Engineer: The target is a transcription elongation factor from a Saprospirales bacterium.

Target sequence: MKRNPKKEIFDACVKRQEELIDNFTNEIETVEKEMNDRDNMPSQTDHNPAAEQLAMYNELKKELEFLKYEMRVLEELDIEKEYTEVAPGAVVVTDKRTFFVCVSIEEVGISGDKKVFGLSTEAPIYASMKGKKKGEDFQFRSYHYKVLDVY

Starting binder sequence: MSSEDESELKIINKGNGKFIVTYEGPGYLERMQEIIEEIVDFLAAIMPYYKIAEIIVKQIDKDVIVEAKDKNGKPVKLKKQFVSRVKSRLR

Folding the sequences together gives this model.
């Protein structure tokens, strides 16, 4: 089985996380500009839309801060370390999906027409795979996974 | 009822800050309940601003599908970053 370098997988995950951070940042800036336009009016006669904007703004800021926290977790990984068992920082190749144990990242493409998922240790499936080694298996919900490689 | 690999989370904006949340699927694990609550909090906060009356999050096998509708029942596209964030939490 031909391994994709962990650095390639890491770089793809970082790029995806950066795109999410940028998208949320841009949305927050759009909402901020709309809120500032309303604040330039001497009398505030339209408070229902303002309340909805504020609630959405606060939630987007919370999400952005969480995404930035996840980026710090990702950046603090020792990608030079190789693993023999599923643990934070390991790449887990299965017969169904390939996971990189870091933070939750939607499917990213890597070389060789392969796909990888970022997986948080808080994800329900992680409890089923934690500590597994090459050649072992695990079950999550109705799916059976065979661990083909861990690195 | 749903199979082990199927679930549906539905969030309906009733107006005036009131929401109805229903979940159909396998029983909650403690961690799954936290994930569902995080998703609901996020989506409920954005729904009024984007004029979304209903969101359905379906998990079928390994796939997650997010559908949104306005108050007239017409499909509305949810921004990609919001869909991506919902999907990432379910993994």
């Amino acid at each position: 089985m031909k391994r994709n370098p962990k650095k390639e997988i890491f770089d793809a995950c970082v790029k995806r996380q950066e795109e999410l951070i940028d998208n949320f940042t841009n949305e927050i800036e759009t909402v901020e500009k709309e809120m500032n336009d309303r604040d330039n009016m001497p009398s505030q006669t339209d408070h229902n839309p303002a309340a909805e904007q504020l609630a959405m703004y606060n939630e987007l800021k919370k999400e952005l801060e969480f995404l930035k926290y996840e980026m710090r977790v990702l950046e603090e990984l020792d990608i030079e370390k190789e693993y023999t068992e599923v643990a934070p920082g390991a790449v887990v190749v299965t017969d169904k999906r390939t996971f990189f144990v870091c933070v939750s990242i939607e499917e990213v493409g890597i070389s060789g027409d392969k796909k990888v998922f970022g997986l948080s240790t808080e994800a329900p499936i992680y409890a089923s795979m934690k500590g597994k080694k090459k050649g072992e298996d695990f079950q999550f919900r109705s799916y059976h996974y065979k661990v083909l490689d861990v690195y | 009822m749903s199979s082990e690999d199927e679930s549906e989370l539905k969030i309906i904006n009733k107006g005036n800050g009131k929401f109805i949340v229903t979940y159909e699927g396998p029983g909650y694990l403690e961690r799954m309940q936290e994930i569902i609550e995080e998703i609901v909090d996020f989506l409920a906060a954005i729904m009024p601003y984007y004029k979304i009356a209903e969101i359905i999050v379906k998990q079928i096998d390994k796939d997650v599908i997010v559908e949104a509708k306005d108050k007239n029942g017409k499909p509305v596209k949810l921004k990609k970053q919001f869909v991506s964030r919902v999907k990432s939490r379910l993994r």

Analyst: Every structure and binding outcome discussed here is a computational prediction, not a measurement.

Engineer: Could changing the binder's Phe42 to Leu boost its predicted affinity for the target?

Analyst: Yes, it is predicted to boost binding. In the binder's first helix, Phe42 rests against the target's Phe24, Glu59 and Glu63. Leu only grazes Glu59, while the binder's Tyr49 picks up the target's Asn48. Less contact here does not obviously explain a gain, but a smaller hydrophobic side chain may let the helix settle more comfortably. Leu42 joins the baseline.

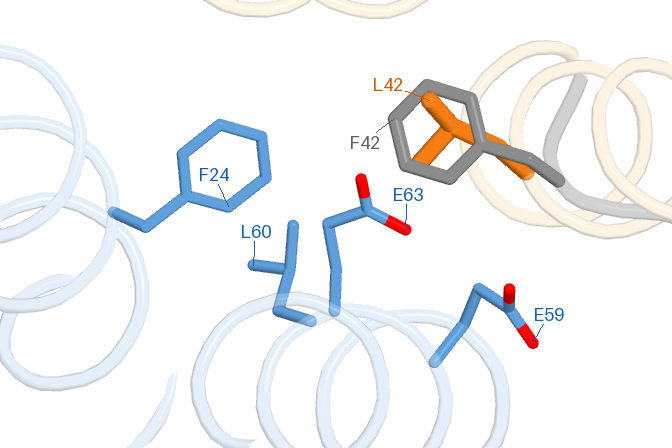
Phe42 to Leu beside the target's Phe24, Glu59, Leu60 and Glu63, with the old side chain gray, the new one orange and target residues blue. Only one of the repeated predictions is pictured each time, with dashes for its possible hydrogen bonds; only those that persist from model to model count as bonds in the text.

Engineer: Briefly: the binder's Lys87 to Arg, and binding?

Analyst: It is predicted to impair it severely. Lys87, in the second helix, only brushes the target's Glu106, and with Arg there is no reliable model of the complex. The charge is unchanged, and so faint a contact does not explain the loss. Lys stays.

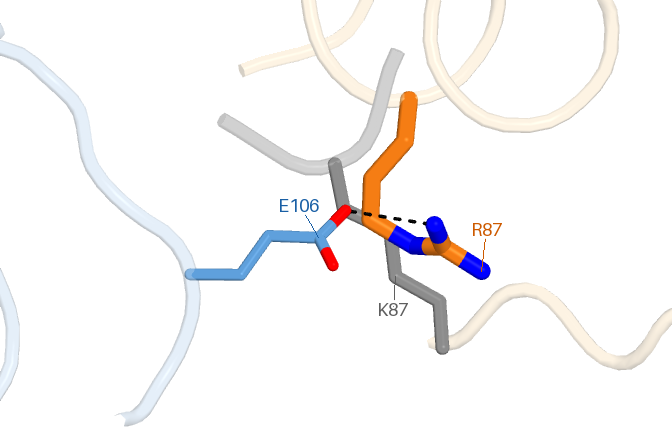
Lys87 to Arg, with the target's Glu106.

Engineer: Say what the binder's Phe82 to Tyr does to the interaction.

Analyst: It is expected to loosen it greatly. Phe82, on the second helix, nestles against the target's Phe24 and Leu60. The Tyr variant finds no convincing placement. Its added hydroxyl may be hard to accommodate against that hydrophobic patch.

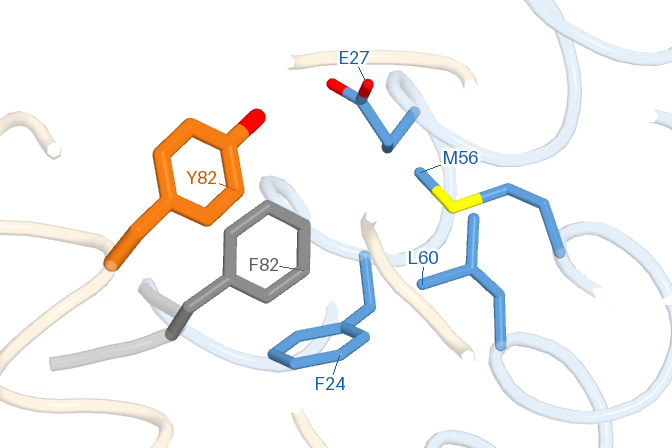
Phe82 to Tyr, laid onto the earlier design's pose, with the target's Phe24, Glu27, Met56 and Leu60.

Engineer: True or false: changing the binder's Arg91 to Lys would outperform the baseline.

Analyst: False, it is predicted to underperform by a wide margin. Arg91, the binder's terminal residue, lies against the target's Phe117, close to the like charge of the target's Arg97. With Lys, the binding arrangement becomes uncertain. Arginine's flat guanidinium group may suit the aromatic ring better, while Lys does nothing to remove the repulsion.

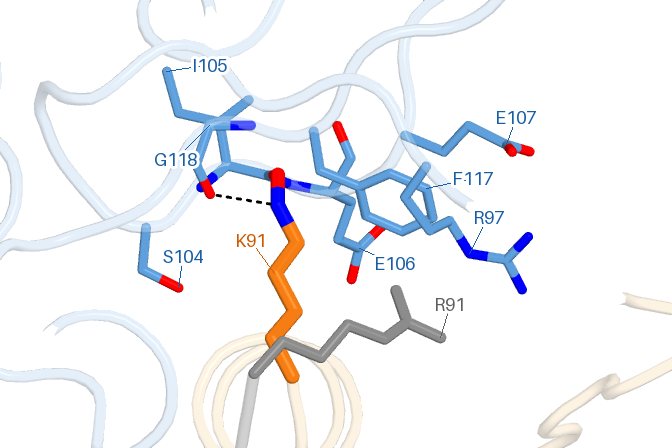
Arg91 to Lys, with target residues including Arg97, Glu106 and Phe117.

Engineer: Could Gln81 to Phe in the binder raise the computed affinity?

Analyst: No, it is predicted to reduce binding sharply. Gln81, in the second helix, touches the target's Asn23 and Phe24, and the Phe variant has no dependable docked structure. Pairing two aromatics sounds attractive, but this partly polar spot may favor a slimmer, flexible amide.

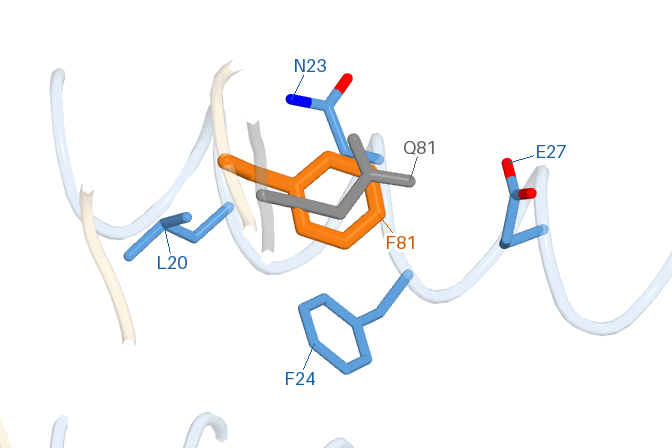
Gln81 to Phe, with the target's Leu20, Asn23, Phe24 and Glu27.

Engineer: Briefly: how does the binder's Ile35 to Met affect binding?

Analyst: It impairs it in the prediction. From the first helix, either residue reaches the target's Pro124. Elsewhere, the binder's Tyr49 loses the target's Asn48, and the binder's Asp61 stops resting on the target's Tyr143. Swapping a branched side chain for a longer, floppier one may shift how the binder sits. The baseline keeps Ile.

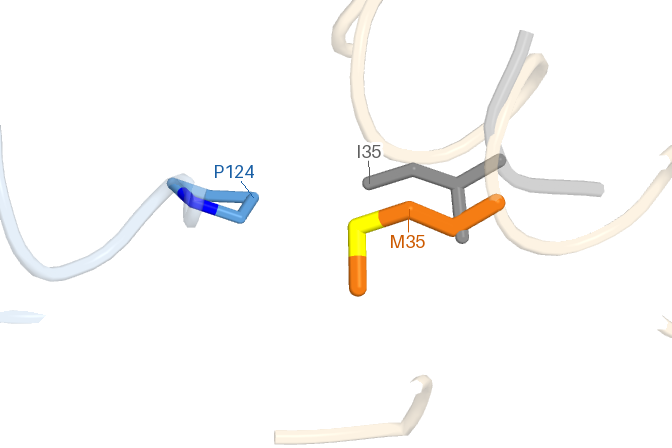
Ile35 to Met, with the target's Pro124.

Engineer: Say what the binder's Pro48 to Ala does to the interaction.

Analyst: It is modelled to tighten it. Both residues, late in the first helix, touch the target's Glu52. The binder's Leu42 now settles against the target's Glu59, and its Arg89 against the target's Phe66. Against that, the binder's Ile35 leaves the target's Pro124, and its Asp41 approaches the like-charged Glu59. Ala restores the backbone NH that proline lacks, so it plausibly makes a better helix while staying compact. The baseline now carries Leu42 and Ala48.

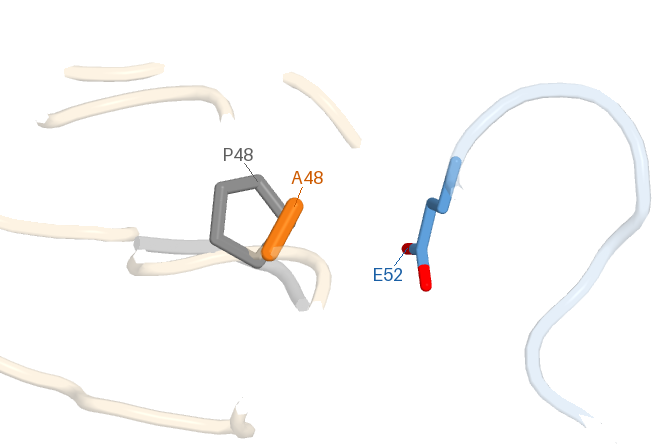
Pro48 to Ala, with the target's Glu52.

Engineer: True or false: the binder's Tyr49 to Lys would beat the baseline.

Analyst: False, it is expected to fall far behind. At the end of the first helix, Tyr49 covers the target's Val31, Asn48, Gln53 and Met56, and hydrogen-bonds to its Glu34. Lys forms a salt bridge with Glu34 but keeps only Met56 of the rest. The binder's Tyr50 also loses Met56, and its Lys51 loses a hydrogen bond to Asn48. A charge pair seems a poor trade for the ring's broad packing.

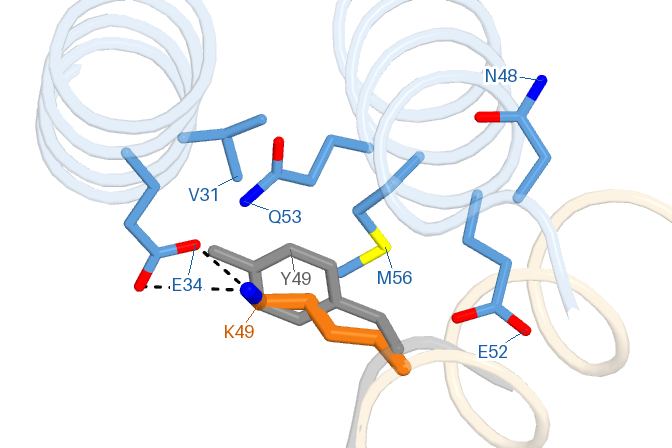
Tyr49 to Lys, with the target's Val31, Glu34, Asn48, Glu52, Gln53 and Met56.

Engineer: Could the binder's Tyr49 to Arg strengthen the modelled binding?

Analyst: No, it is predicted to weaken it greatly. Like Lys, Arg pairs with the target's Glu34 and touches Met56, but gives up Val31, Asn48 and Gln53. The binder's Tyr50 and Lys51 suffer the same losses, and its Arg31 loses a salt bridge to the target's Glu122. Both results suggest that reaching Glu34 is not enough without the aromatic surface. Tyr stays.

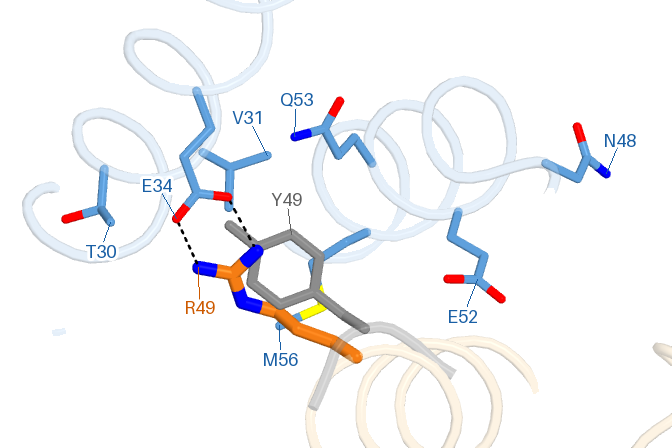
Tyr49 to Arg, with target residues including Val31, Glu34, Gln53 and Met56.

Engineer: Briefly: the binder's Lys80 to Gly, and binding?

Analyst: No real effect is predicted. Neither residue, early in the second helix, holds a lasting contact with the target. The binder's Tyr49 and Lys51 both let go of the target's Asn48, apparently at little cost. With nothing gained, the baseline keeps Lys.

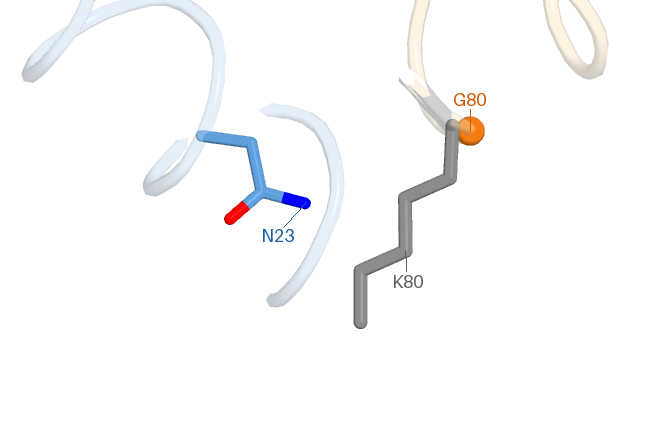
Lys80 to Gly, with the target's Asn23.

Engineer: Say what the binder's Ala48 to Lys does to the interaction.

Analyst: It is predicted to loosen it. Lys touches the target's Glu52 as Ala does, but forms no salt bridge. Elsewhere the binder loses Asp5's hydrogen bond to the target's Ser142 backbone, Arg31's salt bridge to the target's Glu122, and Arg85's packing on the target's Glu63. Since Ala fares better than both Pro and Lys, the position seems to suit a residue that is both small and helix-friendly.

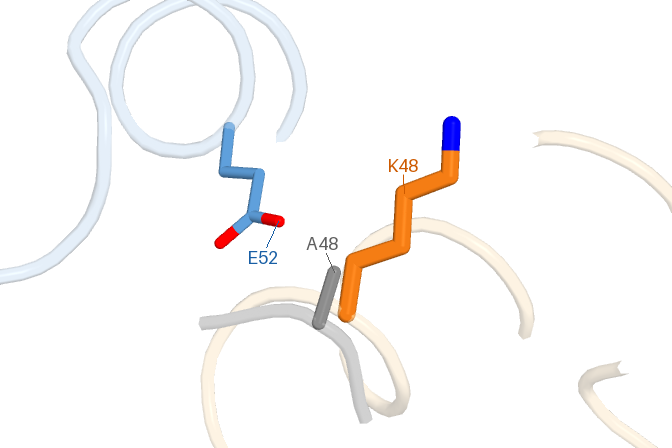
Ala48 to Lys, with the target's Glu52.

Engineer: True or false: the binder's Lys51 to Ser would outperform the baseline.

Analyst: False, the two are expected to roughly tie. In the loop after the first helix, Lys51 hydrogen-bonds to the target's Asn48 and forms a salt bridge with its Glu52. Ser keeps neither. Such polar contacts may add little because water competes for them. The change is not adopted.

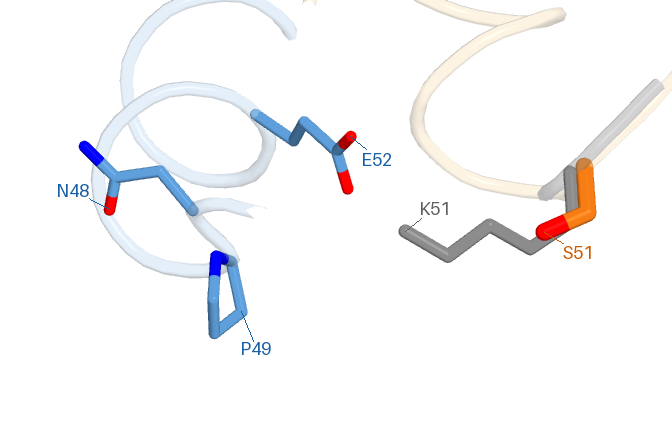
Lys51 to Ser, with the target's Asn48, Pro49 and Glu52.

Engineer: Could Gln59 to Asp in the binder improve the predicted affinity?

Analyst: No, binding is expected to stay about level. On the third strand, Gln59 hardly reaches the target's Arg141, whereas Asp forms a salt bridge with it. The binder's Asp5 also meets Arg141. However, the binder's Arg91 comes near that positive charge and leaves the target's Phe117, and the binder's Lys62 stops packing on the target's Arg97. Gains and losses may cancel, and Gln remains.

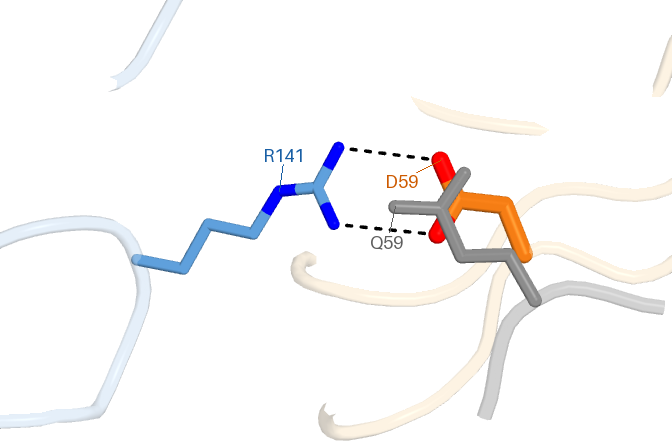
Gln59 to Asp, with the target's Arg141.

Engineer: Briefly: what does the binder's Leu42 to Ala mean for binding?

Analyst: It impairs it, by the prediction. In the current baseline, Leu42 lies against the target's Glu59 and Glu63, while Ala reaches only Glu59. The binder's Arg31 loses its salt bridge to the target's Glu122, and moving the binder's Asp41 away from Glu59 does not compensate. With the Phe result, this suggests a preference for medium size, so Leu stays.

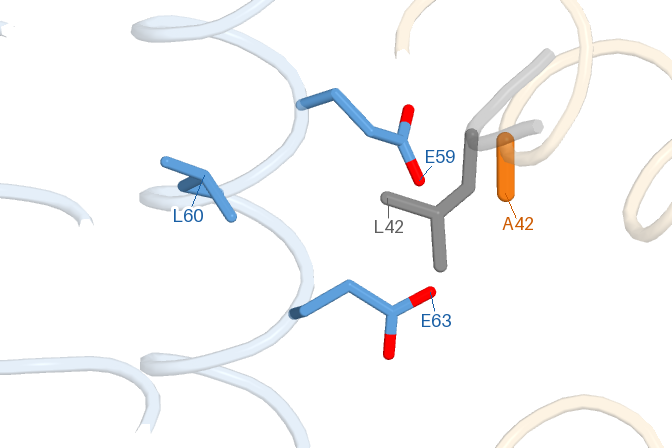
Leu42 to Ala, with the target's Glu59, Leu60 and Glu63.

Engineer: Say what the binder's Ala45 to Glu does to the interaction.

Analyst: It is computed to loosen it drastically. Ala45, in the first helix, sits directly against the target's Glu59, and the Glu variant yields no trustworthy complex. A larger, negative side chain would probably both crowd and repel that glutamate.

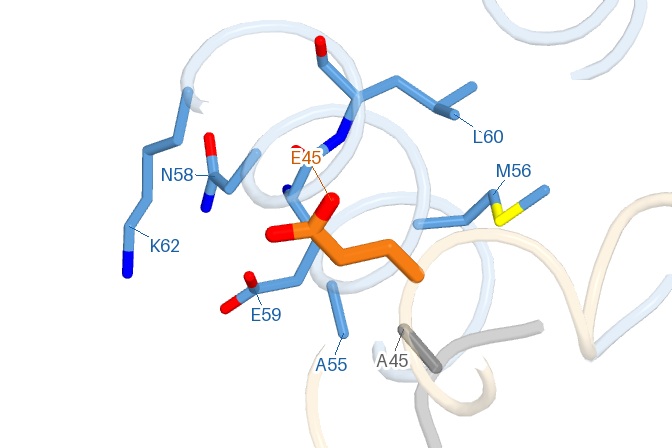
Ala45 to Glu, laid onto the earlier design's pose, with target residues including Ala55, Met56, Glu59 and Lys62.

Engineer: True or false: the binder's Glu4 to Pro would do better than the baseline.

Analyst: False, the prediction is about a tie. Glu4, in the binder's opening loop, leans on the target's Arg141, and Pro makes no persistent contact. That peripheral touch appears dispensable, but the baseline keeps Glu.

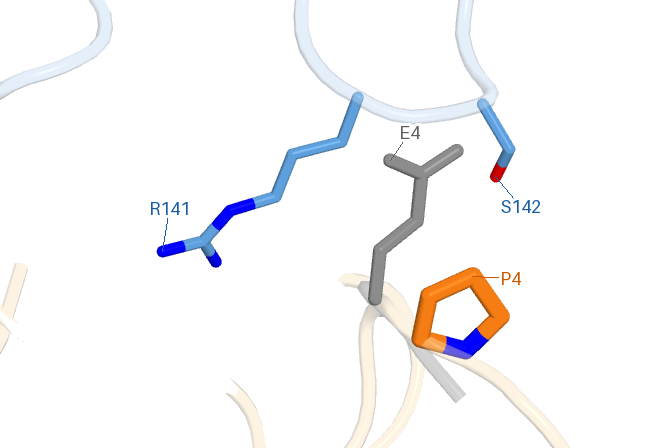
Glu4 to Pro, with the target's Arg141 and Ser142.

Engineer: Could the binder's Asp41 to Glu boost the computed affinity?

Analyst: No, it is predicted to reduce binding a great deal. Asp41, in the first helix, is already near the target's like-charged Glu59. With Glu, the binder has no well-defined position on the target. The extra methylene may push the negative charges closer together.

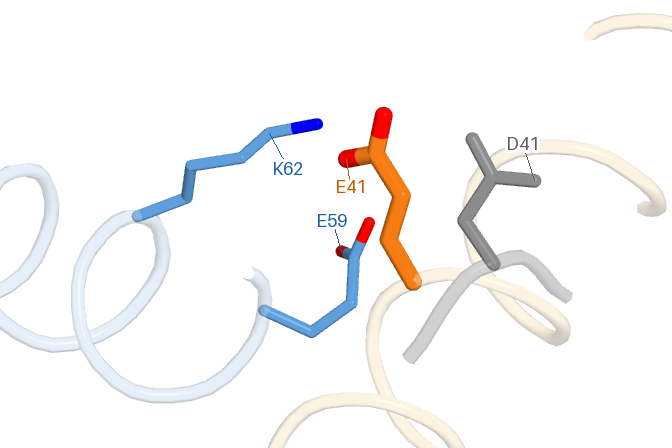
Asp41 to Glu, laid onto the earlier design's pose, with the target's Glu59 and Lys62.

Engineer: Briefly: the binder's Phe82 to Ser, and binding?

Analyst: It is expected to impair it. Phe82 now spans the target's Phe24, Glu27, Met56 and Leu60, whereas Ser only skims Phe24 and Glu27. The binder's Lys79 also loses its packing and salt bridge with Glu27. Ser probably leaves the patch underfilled, though it costs less than Tyr did. Both point to a large, fully nonpolar side chain, and Phe stays.

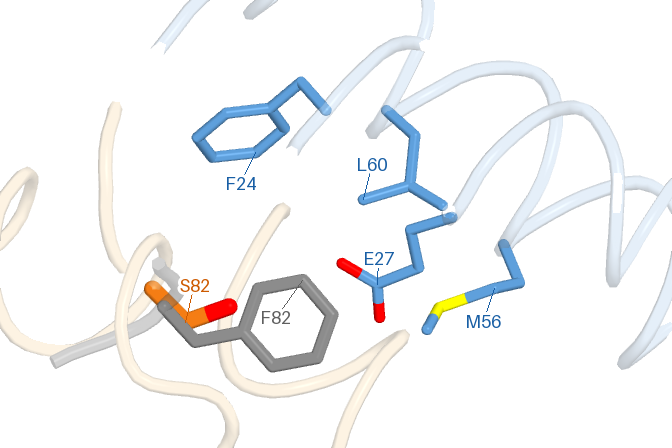
Phe82 to Ser, with the target's Phe24, Glu27, Met56 and Leu60.

Engineer: Which design is best overall?

Analyst: The one combining Phe42 to Leu and Pro48 to Ala. It is predicted to bind far better than the starting design, with a confidently modelled interface.

Final binder sequence: MSSEDESELKIINKGNGKFIVTYEGPGYLERMQEIIEEIVDLLAAIMAYYKIAEIIVKQIDKDVIVEAKDKNGKPVKLKKQFVSRVKSRLR

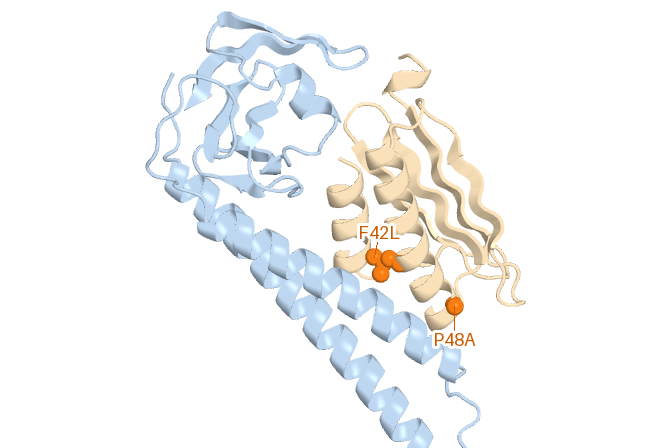
The whole final complex, with the target pale blue, the binder pale orange and the side chains that differ from the start as orange spheres.

Engineer: What does this target want from a binder?

Analyst: The predictions favor close-fitting side chains along its helices. On the binder, that means Phe82 against the target's Phe24, Met56 and Leu60, and Tyr49 for broad packing plus a hydrogen bond to the target's Glu34. The binder's first helix does best with medium-sized Leu42, small Ala45 and Ala48, and branched Ile35. Its Gln81, Lys87 and Arg91 are also worth keeping, since even similar replacements fare badly at the latter two.

The binder's Arg85 and Arg89 form modelled salt bridges with the target's Glu63, and Arg85 with its Glu70, though no trial changes them. Binder positions 4, 51, 59 and 80 each tolerate the substitution tried.

The predictions argue against longer acidic side chains facing the target's Glu59, against hydroxyl-bearing residues at binder position 82, and against trading aromatic packing for a salt bridge.